# A nanobody against the leucine patch of Spt4

A helical leucine, flanked by a small alanine and a glycine, lies at the centre of this site on Spt4, a transcription elongation factor from Candidatus Thermoplasmatota. All structures and outcomes here were computed, and none was tested experimentally.

Target sequence: MSPRKRKPLRACKRCHFLTTEERCPRCGGETTDSWEGYVAILKVEQSDVAKALGIEEEGEYALQIL

Starting nanobody (VHH): QVQLQESGGGLVAAGGSLRLSCAASGNVRYILLTGWYRQAPGKERELVASITLINKIEYADSVKGRFTISRDNAKNTVYLAMASLKPEDTAVYYCAAGVLEDEGGYYKVVDLFKYWGQGTQVTVSS

Computed backbone of the complex, before any changes:
Amino acid sequence: MSPRKRKPLRACKRCHFLTTEERCPRCGGETTDSWEGYVAILKVEQSDVAKALGIEEEGEYALQIL
Amino acid sequence: QVQLQESGGGLVAAGGSLRLSCAASGNVRYILLTGWYRQAPGKERELVASITLINKIEYADSVKGRFTISRDNAKNTVYLAMASLKPEDTAVYYCAAGVLEDEGGYYKVVDLFKYWGQGTQVTVSS
Repeated sequence: MSPRKRKPLRACKRCHFLTTEERCPRCGGETTDSWEGYVAILKVEQSDVAKALGIEEEGEYALQIL
Repeated sequence: QVQLQESGGGLVAAGGSLRLSCAASGNVRYILLTGWYRQAPGKERELVASITLINKIEYADSVKGRFTISRDNAKNTVYLAMASLKPEDTAVYYCAAGVLEDEGGYYKVVDLFKYWGQGTQVTVSS
């Protein structure tokens, strides 16, 4: 039996991509733990949410930076 | 139900500046996309600028470099700063928005530009 730890998700202040890193691996922007609203884009070409937000790559995103 | 109210229009000399505001109110969790459209007499309505909730911004070629769109989330307001105005910028300017509606535990996108304001007149004189 092994303990499990999960790093909290941080949101990129520039592109809203969710990551555990201090710097966004997508755009290099600063990340923050102060965010809300979670959306996952699984197939970007089939996602109405991605179209409305202008998201062009699959991934997890925050809706708002606080 | 979302209500959009434009303000900031008026009469200005060519080369001048104006800032339009689009204030949103009503019962909505997230506004995903806000856009400014304009319609000049005898012409079709055209998209001038748009901004998404994740700060993706688009401009019409005719205004690029002269107009700037921005958003103040605390005031639920989107702005269009217009500089170097030309007589051909004369039009009624409308803001429009698309929203994310909560439907029983999941979000559903309603038409990209479902909600519209009443419009504000911008007149640029020679």

That leucine is target Leu53, and the nanobody happened to have a Leu53 too. Numbering runs sequentially along each chain, without an antibody scheme. Each round mutated the baseline, meaning the best nanobody so far.

## The loops around the target helix

Round 1 changed leucine 32 to isoleucine and lysine 56 to asparagine. In CDR1, Leu32 had rested on target Ala52 and Leu53; in CDR2, Lys56 had met target Gly54. Introducing the pair lowered predicted affinity. No reliable pose emerged, leaving the cause open.

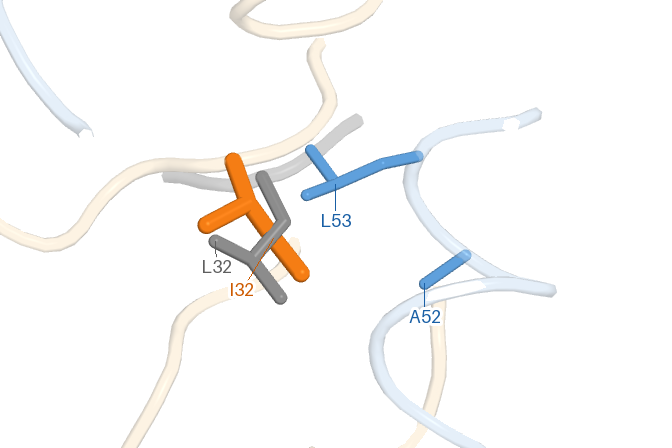
Leucine 32 to isoleucine, with the old side chain gray, the new one orange, and target Ala52 and Leu53 blue. These views use one predicted model apiece and draw its polar contacts as dashes; a bond that most other predictions lack is treated as absent in the text.

Round 2 changed tyrosine 30 to threonine, isoleucine 54 to valine and leucine 112 to serine. Tyr30 had covered target Leu63 and Gln64, Ile54 target His16, Leu53 and Ile55, and Leu112 target Ala52. This sequence was predicted to bind more loosely. Its placement was uncertain, but all three side chains shrank, so lost packing seemed plausible.

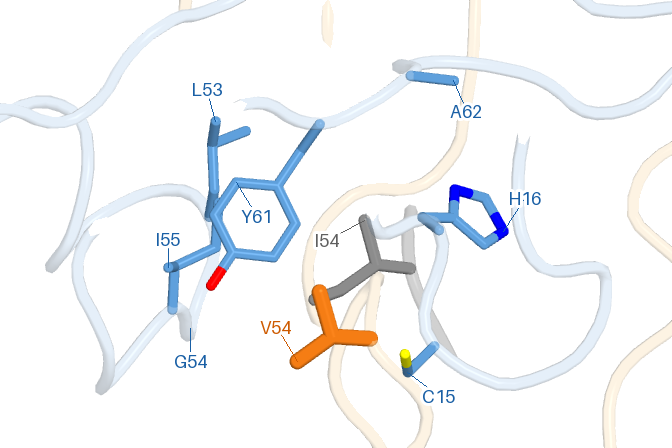
Isoleucine 54 to valine, among target His16, Leu53 and Ile55.

Round 3 changed tyrosine 30 to tryptophan, over target Leu63 and Gln64, and threonine 52 to asparagine. Thr52 had touched target Leu53 and hydrogen-bonded to its backbone. The modelling suggested that these mutations loosened binding. There was no dependable complex; the larger ring or altered hydrogen-bond geometry may have fitted poorly.

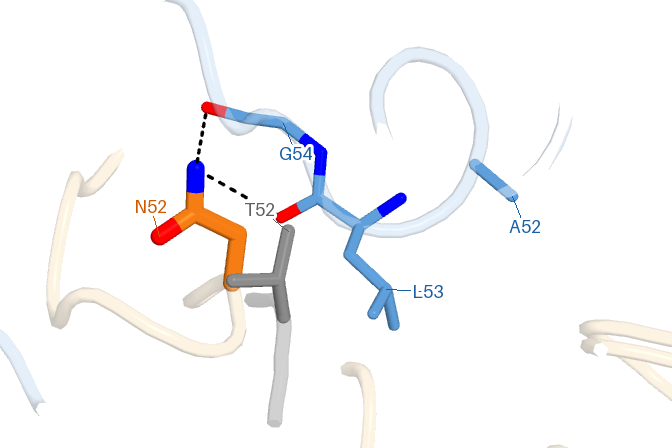
Threonine 52 to asparagine, beside target Ala52, Leu53 and Gly54.

Round 4 changed the nanobody's leucine 53 to tyrosine and leucine 112 to valine, which had met target Leu63 and Ala52 respectively. With both applied, binding was expected to be reduced. The pose was unresolved, though either contact might depend on leucine's shape.

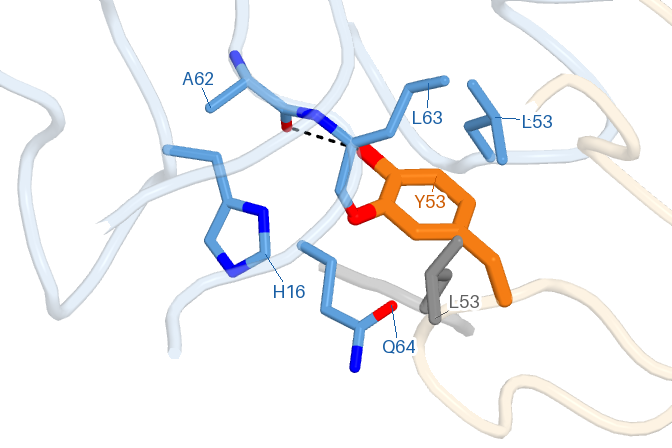
Nanobody leucine 53 to tyrosine, near target His16, Leu63 and Gln64.

Round 5 changed tyrosine 30 to methionine, at target Leu63 and Gln64, and threonine 52 to arginine, at the backbone of target Leu53. Together they decreased computed affinity. No convincing arrangement appeared, perhaps because arginine was too long to replace a close-set hydroxyl.

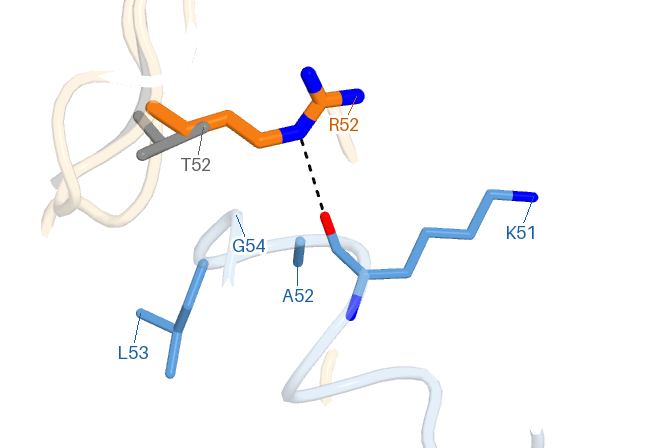
Threonine 52 to arginine, alongside target Lys51 through Gly54.

Round 6 changed threonine 52 to serine, tyrosine 106 to serine and valine 109 to leucine. Thr52 had bonded to target Leu53; in CDR3, Val109 had touched target Asp48 and Tyr106 had no steady partner. Swapped into the baseline, the three boosted predicted binding and were kept. Ser52 preserved the backbone bond and packing, Leu109 still met target Asp48, and Ser106 stayed free. Threonine's methyl appeared dispensable, but these contacts did not explain the gain.

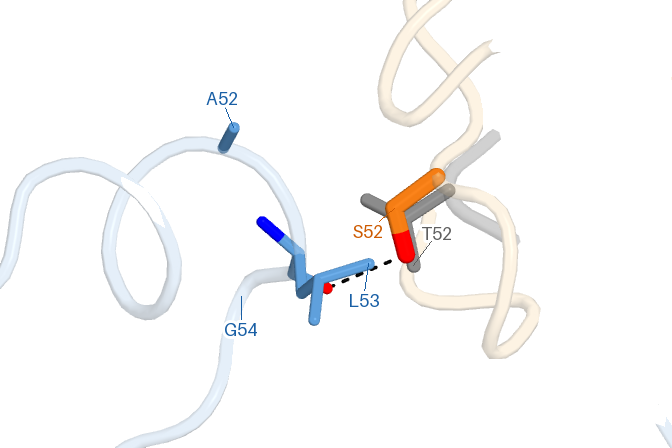
Threonine 52 to serine, beside target Ala52, Leu53 and Gly54.

## CDR1 and its neighbours

Round 7 changed arginine 29 to leucine and tyrosine 30 to asparagine. Arg29 had formed a salt bridge with target Glu36, while Tyr30 lay on target Leu63 and Gln64. Introducing them sharply lowered predicted affinity. The nanobody could not be placed reliably, plausibly because it lost a charge pair and a broad ring together.

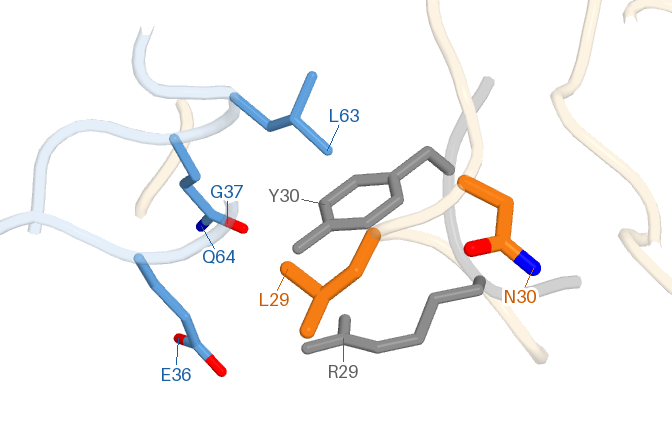
Arginine 29 to leucine and tyrosine 30 to asparagine, near target Glu36, Leu63 and Gln64.

Round 8 changed leucine 33 to isoleucine and glutamate 103 to serine. Leu33 had touched target Ala52, and Glu103 had no lasting contact. The resulting sequence bound more tightly in the model and became the baseline. Ile33 still met target Ala52, and Ser103 remained unengaged. A better fit at 33 or less negative charge near target Asp48 might have helped.

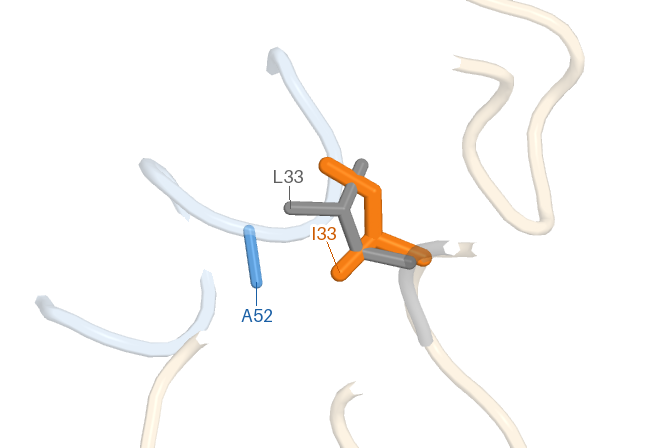
Leucine 33 to isoleucine, against target Ala52.

Round 9 changed tyrosine 30 to serine, leucine 32 to lysine and leucine 53 to valine. Nanobody Tyr30 and Leu53 had shared target Leu63 and Gln64, while Leu32 lay against target Val49, Ala52 and Leu53. Modelling suggested much looser binding. No trustworthy pose remained; putting a charge on a nonpolar patch while trimming its neighbours was probably costly.

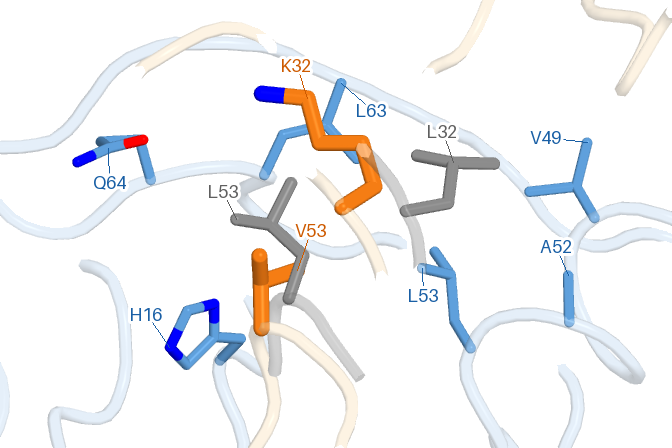
Nanobody leucine 32 to lysine and leucine 53 to valine, with target Val49, Ala52, Leu53 and Leu63.

Round 10 changed tyrosine 30 to aspartate, over target Leu63 and Gln64, and isoleucine 33 to leucine, at target Ala52. With these applied, predicted binding was greatly reduced, and the pose was uncertain. Leu33 had served in earlier baselines, so suspicion fell mainly on exchanging the ring for a carboxylate near target Glu36.

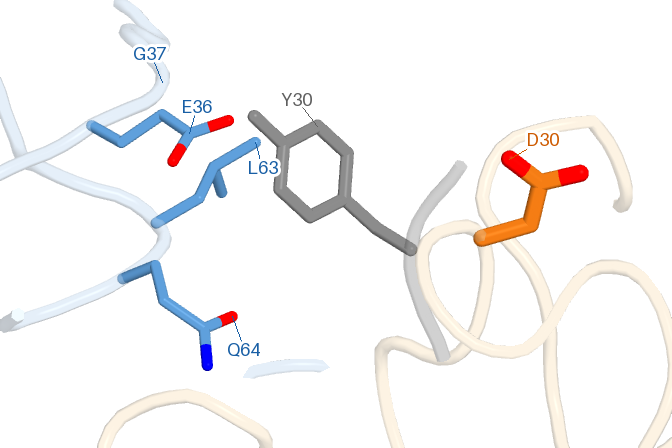
Tyrosine 30 to aspartate, near target Glu36, Gly37, Leu63 and Gln64.

Round 11 changed isoleucine 33 to proline and the nanobody's leucine 53 to isoleucine. The former had touched target Ala52, the latter target Leu63 and Gln64. The pair markedly decreased computed affinity. New contacts could not be assigned; proline may have distorted CDR1, or branching nearer the backbone may have upset packing at 53.

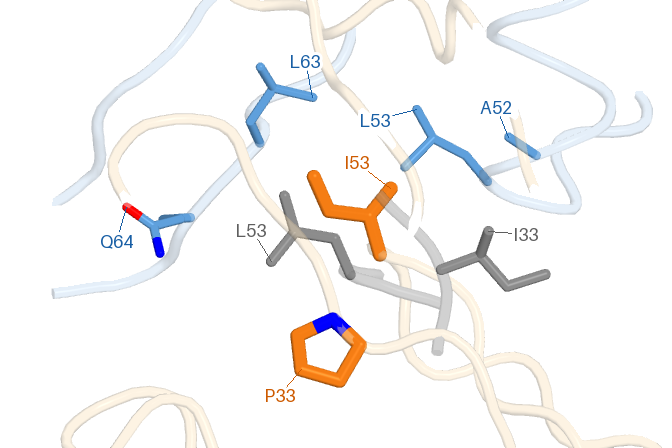
Isoleucine 33 to proline and leucine 53 to isoleucine, laid onto the earlier pose beside target Ala52, Leu63 and Gln64.

## CDR2, CDR3 and the helix face

Round 12 changed glutamate 58 to lysine and valine 110 to proline, where neither residue had steadily touched the target. Swapped in, they boosted predicted binding and were carried forward. Pro110 now rested against target Asp48, while Lys58 found no regular partner. Proline may have steadied CDR3, although the charge reversal could also have contributed.

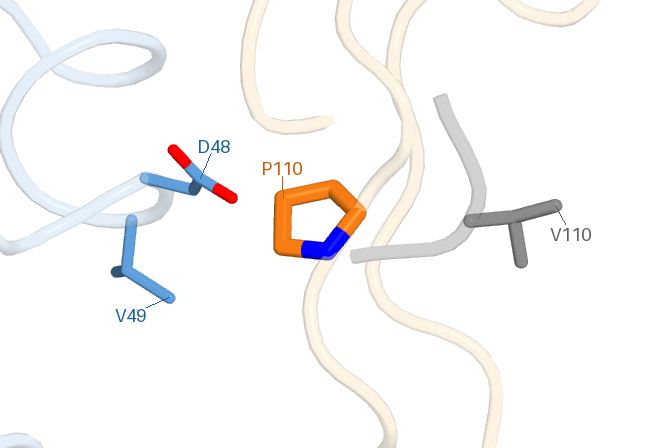
Valine 110 to proline, beside target Asp48 and Val49.

Round 13 changed leucine 32 to phenylalanine, serine 52 to threonine and leucine 109 to arginine. Leu32 had covered target Ala52 and Leu53, Ser52 had bonded to the latter's backbone, and Leu109 had grazed target Val49. Introducing all three lowered expected affinity steeply, with no settled pose. Since threonine had been tolerated earlier, bulk at 32 or charge at 109 seemed likelier causes.

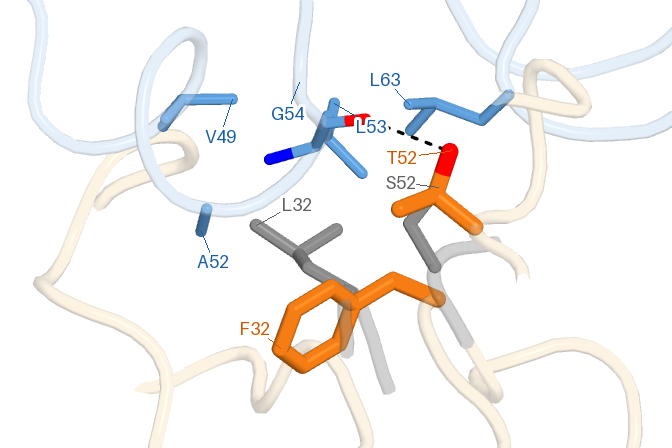
Leucine 32 to phenylalanine and serine 52 to threonine, around target Val49, Ala52 and Leu53.

Round 14 changed lysine 56 to leucine, proline 110 to glutamate and leucine 112 to methionine. These had touched target Gly54, Asp48 and Ala52 respectively. The sequence was predicted to bind far more loosely. Leu56 kept its contact, Met112 reached target Lys51 and Ala52, and Leu32 gained target Val49, but Glu110 had no steady partner. Repulsion from target Asp48, or losing proline's rigidity, may have outweighed the added packing.

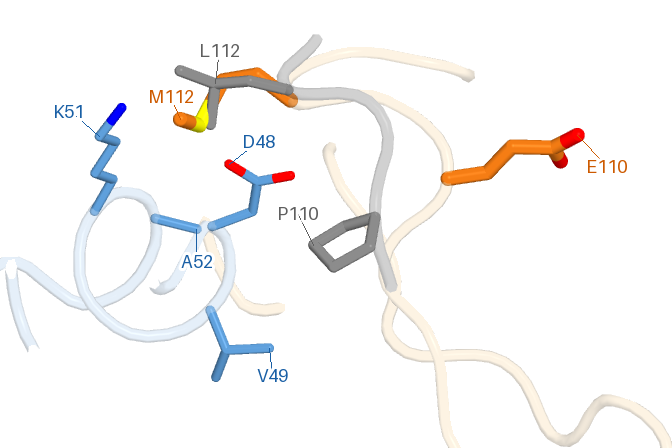
Leucine 112 to methionine and proline 110 to glutamate, along target Asp48, Lys51 and Ala52.

Round 15 changed isoleucine 54 to glycine and proline 110 to isoleucine. Ile54 had nestled among target His16, Leu53 and Ile55, and Pro110 against target Asp48. The calculation suggested that binding loosened greatly. It gave no credible complex; glycine probably left a nonpolar gap, though the loss of proline could also have mattered.

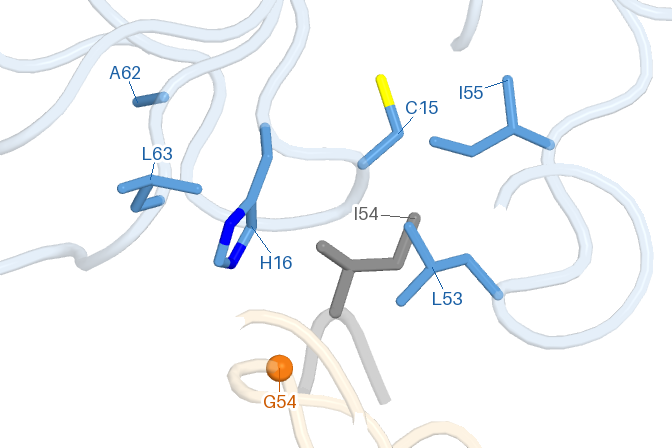
Isoleucine 54 to glycine, among target His16, Leu53 and Ile55.

Round 16 changed valine 99 to alanine and serine 103 to tyrosine, both CDR3 positions without persistent target contacts. With these applied, predicted binding was enhanced, and both were kept. Tyr103 lay across target Asp48, Val49 and Ala52, while Leu32 gained target Val49 and Leu112 target Lys51. The ring likely helped by covering more helix, although its effect was not separated from that of Ala99.

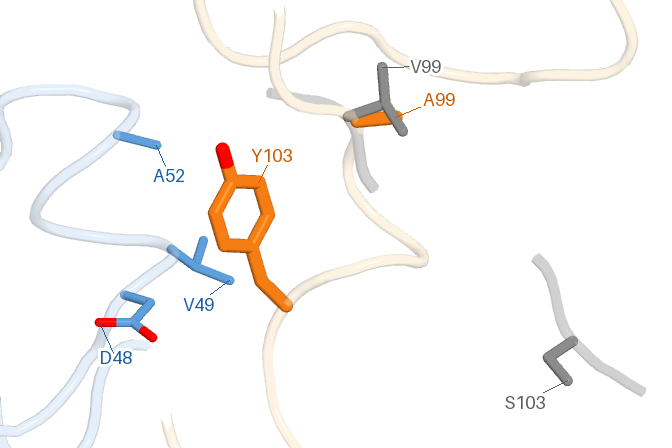
Serine 103 to tyrosine and valine 99 to alanine, with the old binder laid onto the new pose near target Asp48, Val49 and Ala52.

## The whole interface

Round 16 gave the best design, with a confidently modelled interface and far better predicted binding than the start. It carried the new residues Ile33, Ser52, Lys58, Ala99, Tyr103, Ser106, Leu109 and Pro110.

Final nanobody: QVQLQESGGGLVAAGGSLRLSCAASGNVRYILITGWYRQAPGKERELVASISLINKIKYADSVKGRFTISRDNAKNTVYLAMASLKPEDTAVYYCAAGALEDYGGSYKLPDLFKYWGQGTQVTVSS

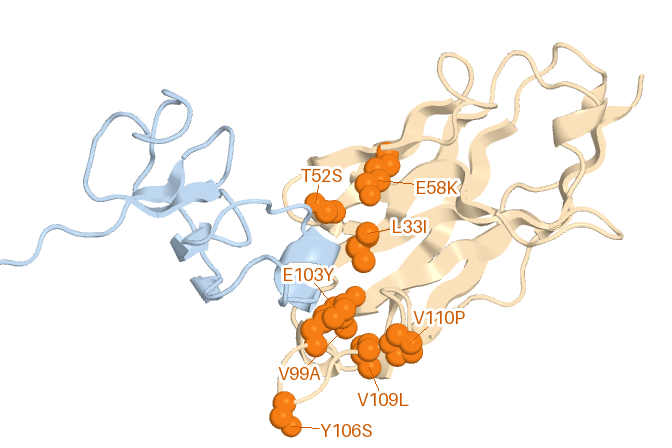
The final complex, with the target pale blue, the nanobody pale orange and side chains that differ from the start as orange spheres.

In this complex, nanobody Lys108 hydrogen-bonded to the backbone of target Gln46 and leaned on target Asp48, while Leu109 and Pro110 were no longer among the main contacts.

The predictions favored a largely nonpolar cover for the target helix: aliphatic side chains at nanobody positions 32, 33 and 112, and an aromatic ring at 103. Around it, they favored a small hydroxyl at 52 for the backbone of target Leu53, isoleucine at 54 beside target His16 and Ile55, and nanobody Tyr30 and Leu53 over target Leu63 and Gln64. Because mutations always came in groups, the warnings are tentative, but predicted binding suffered in designs that replaced Tyr30, shrank Ile54, lengthened residue 52, added charge or bulk at 32, or put an acid at 110 near target Asp48.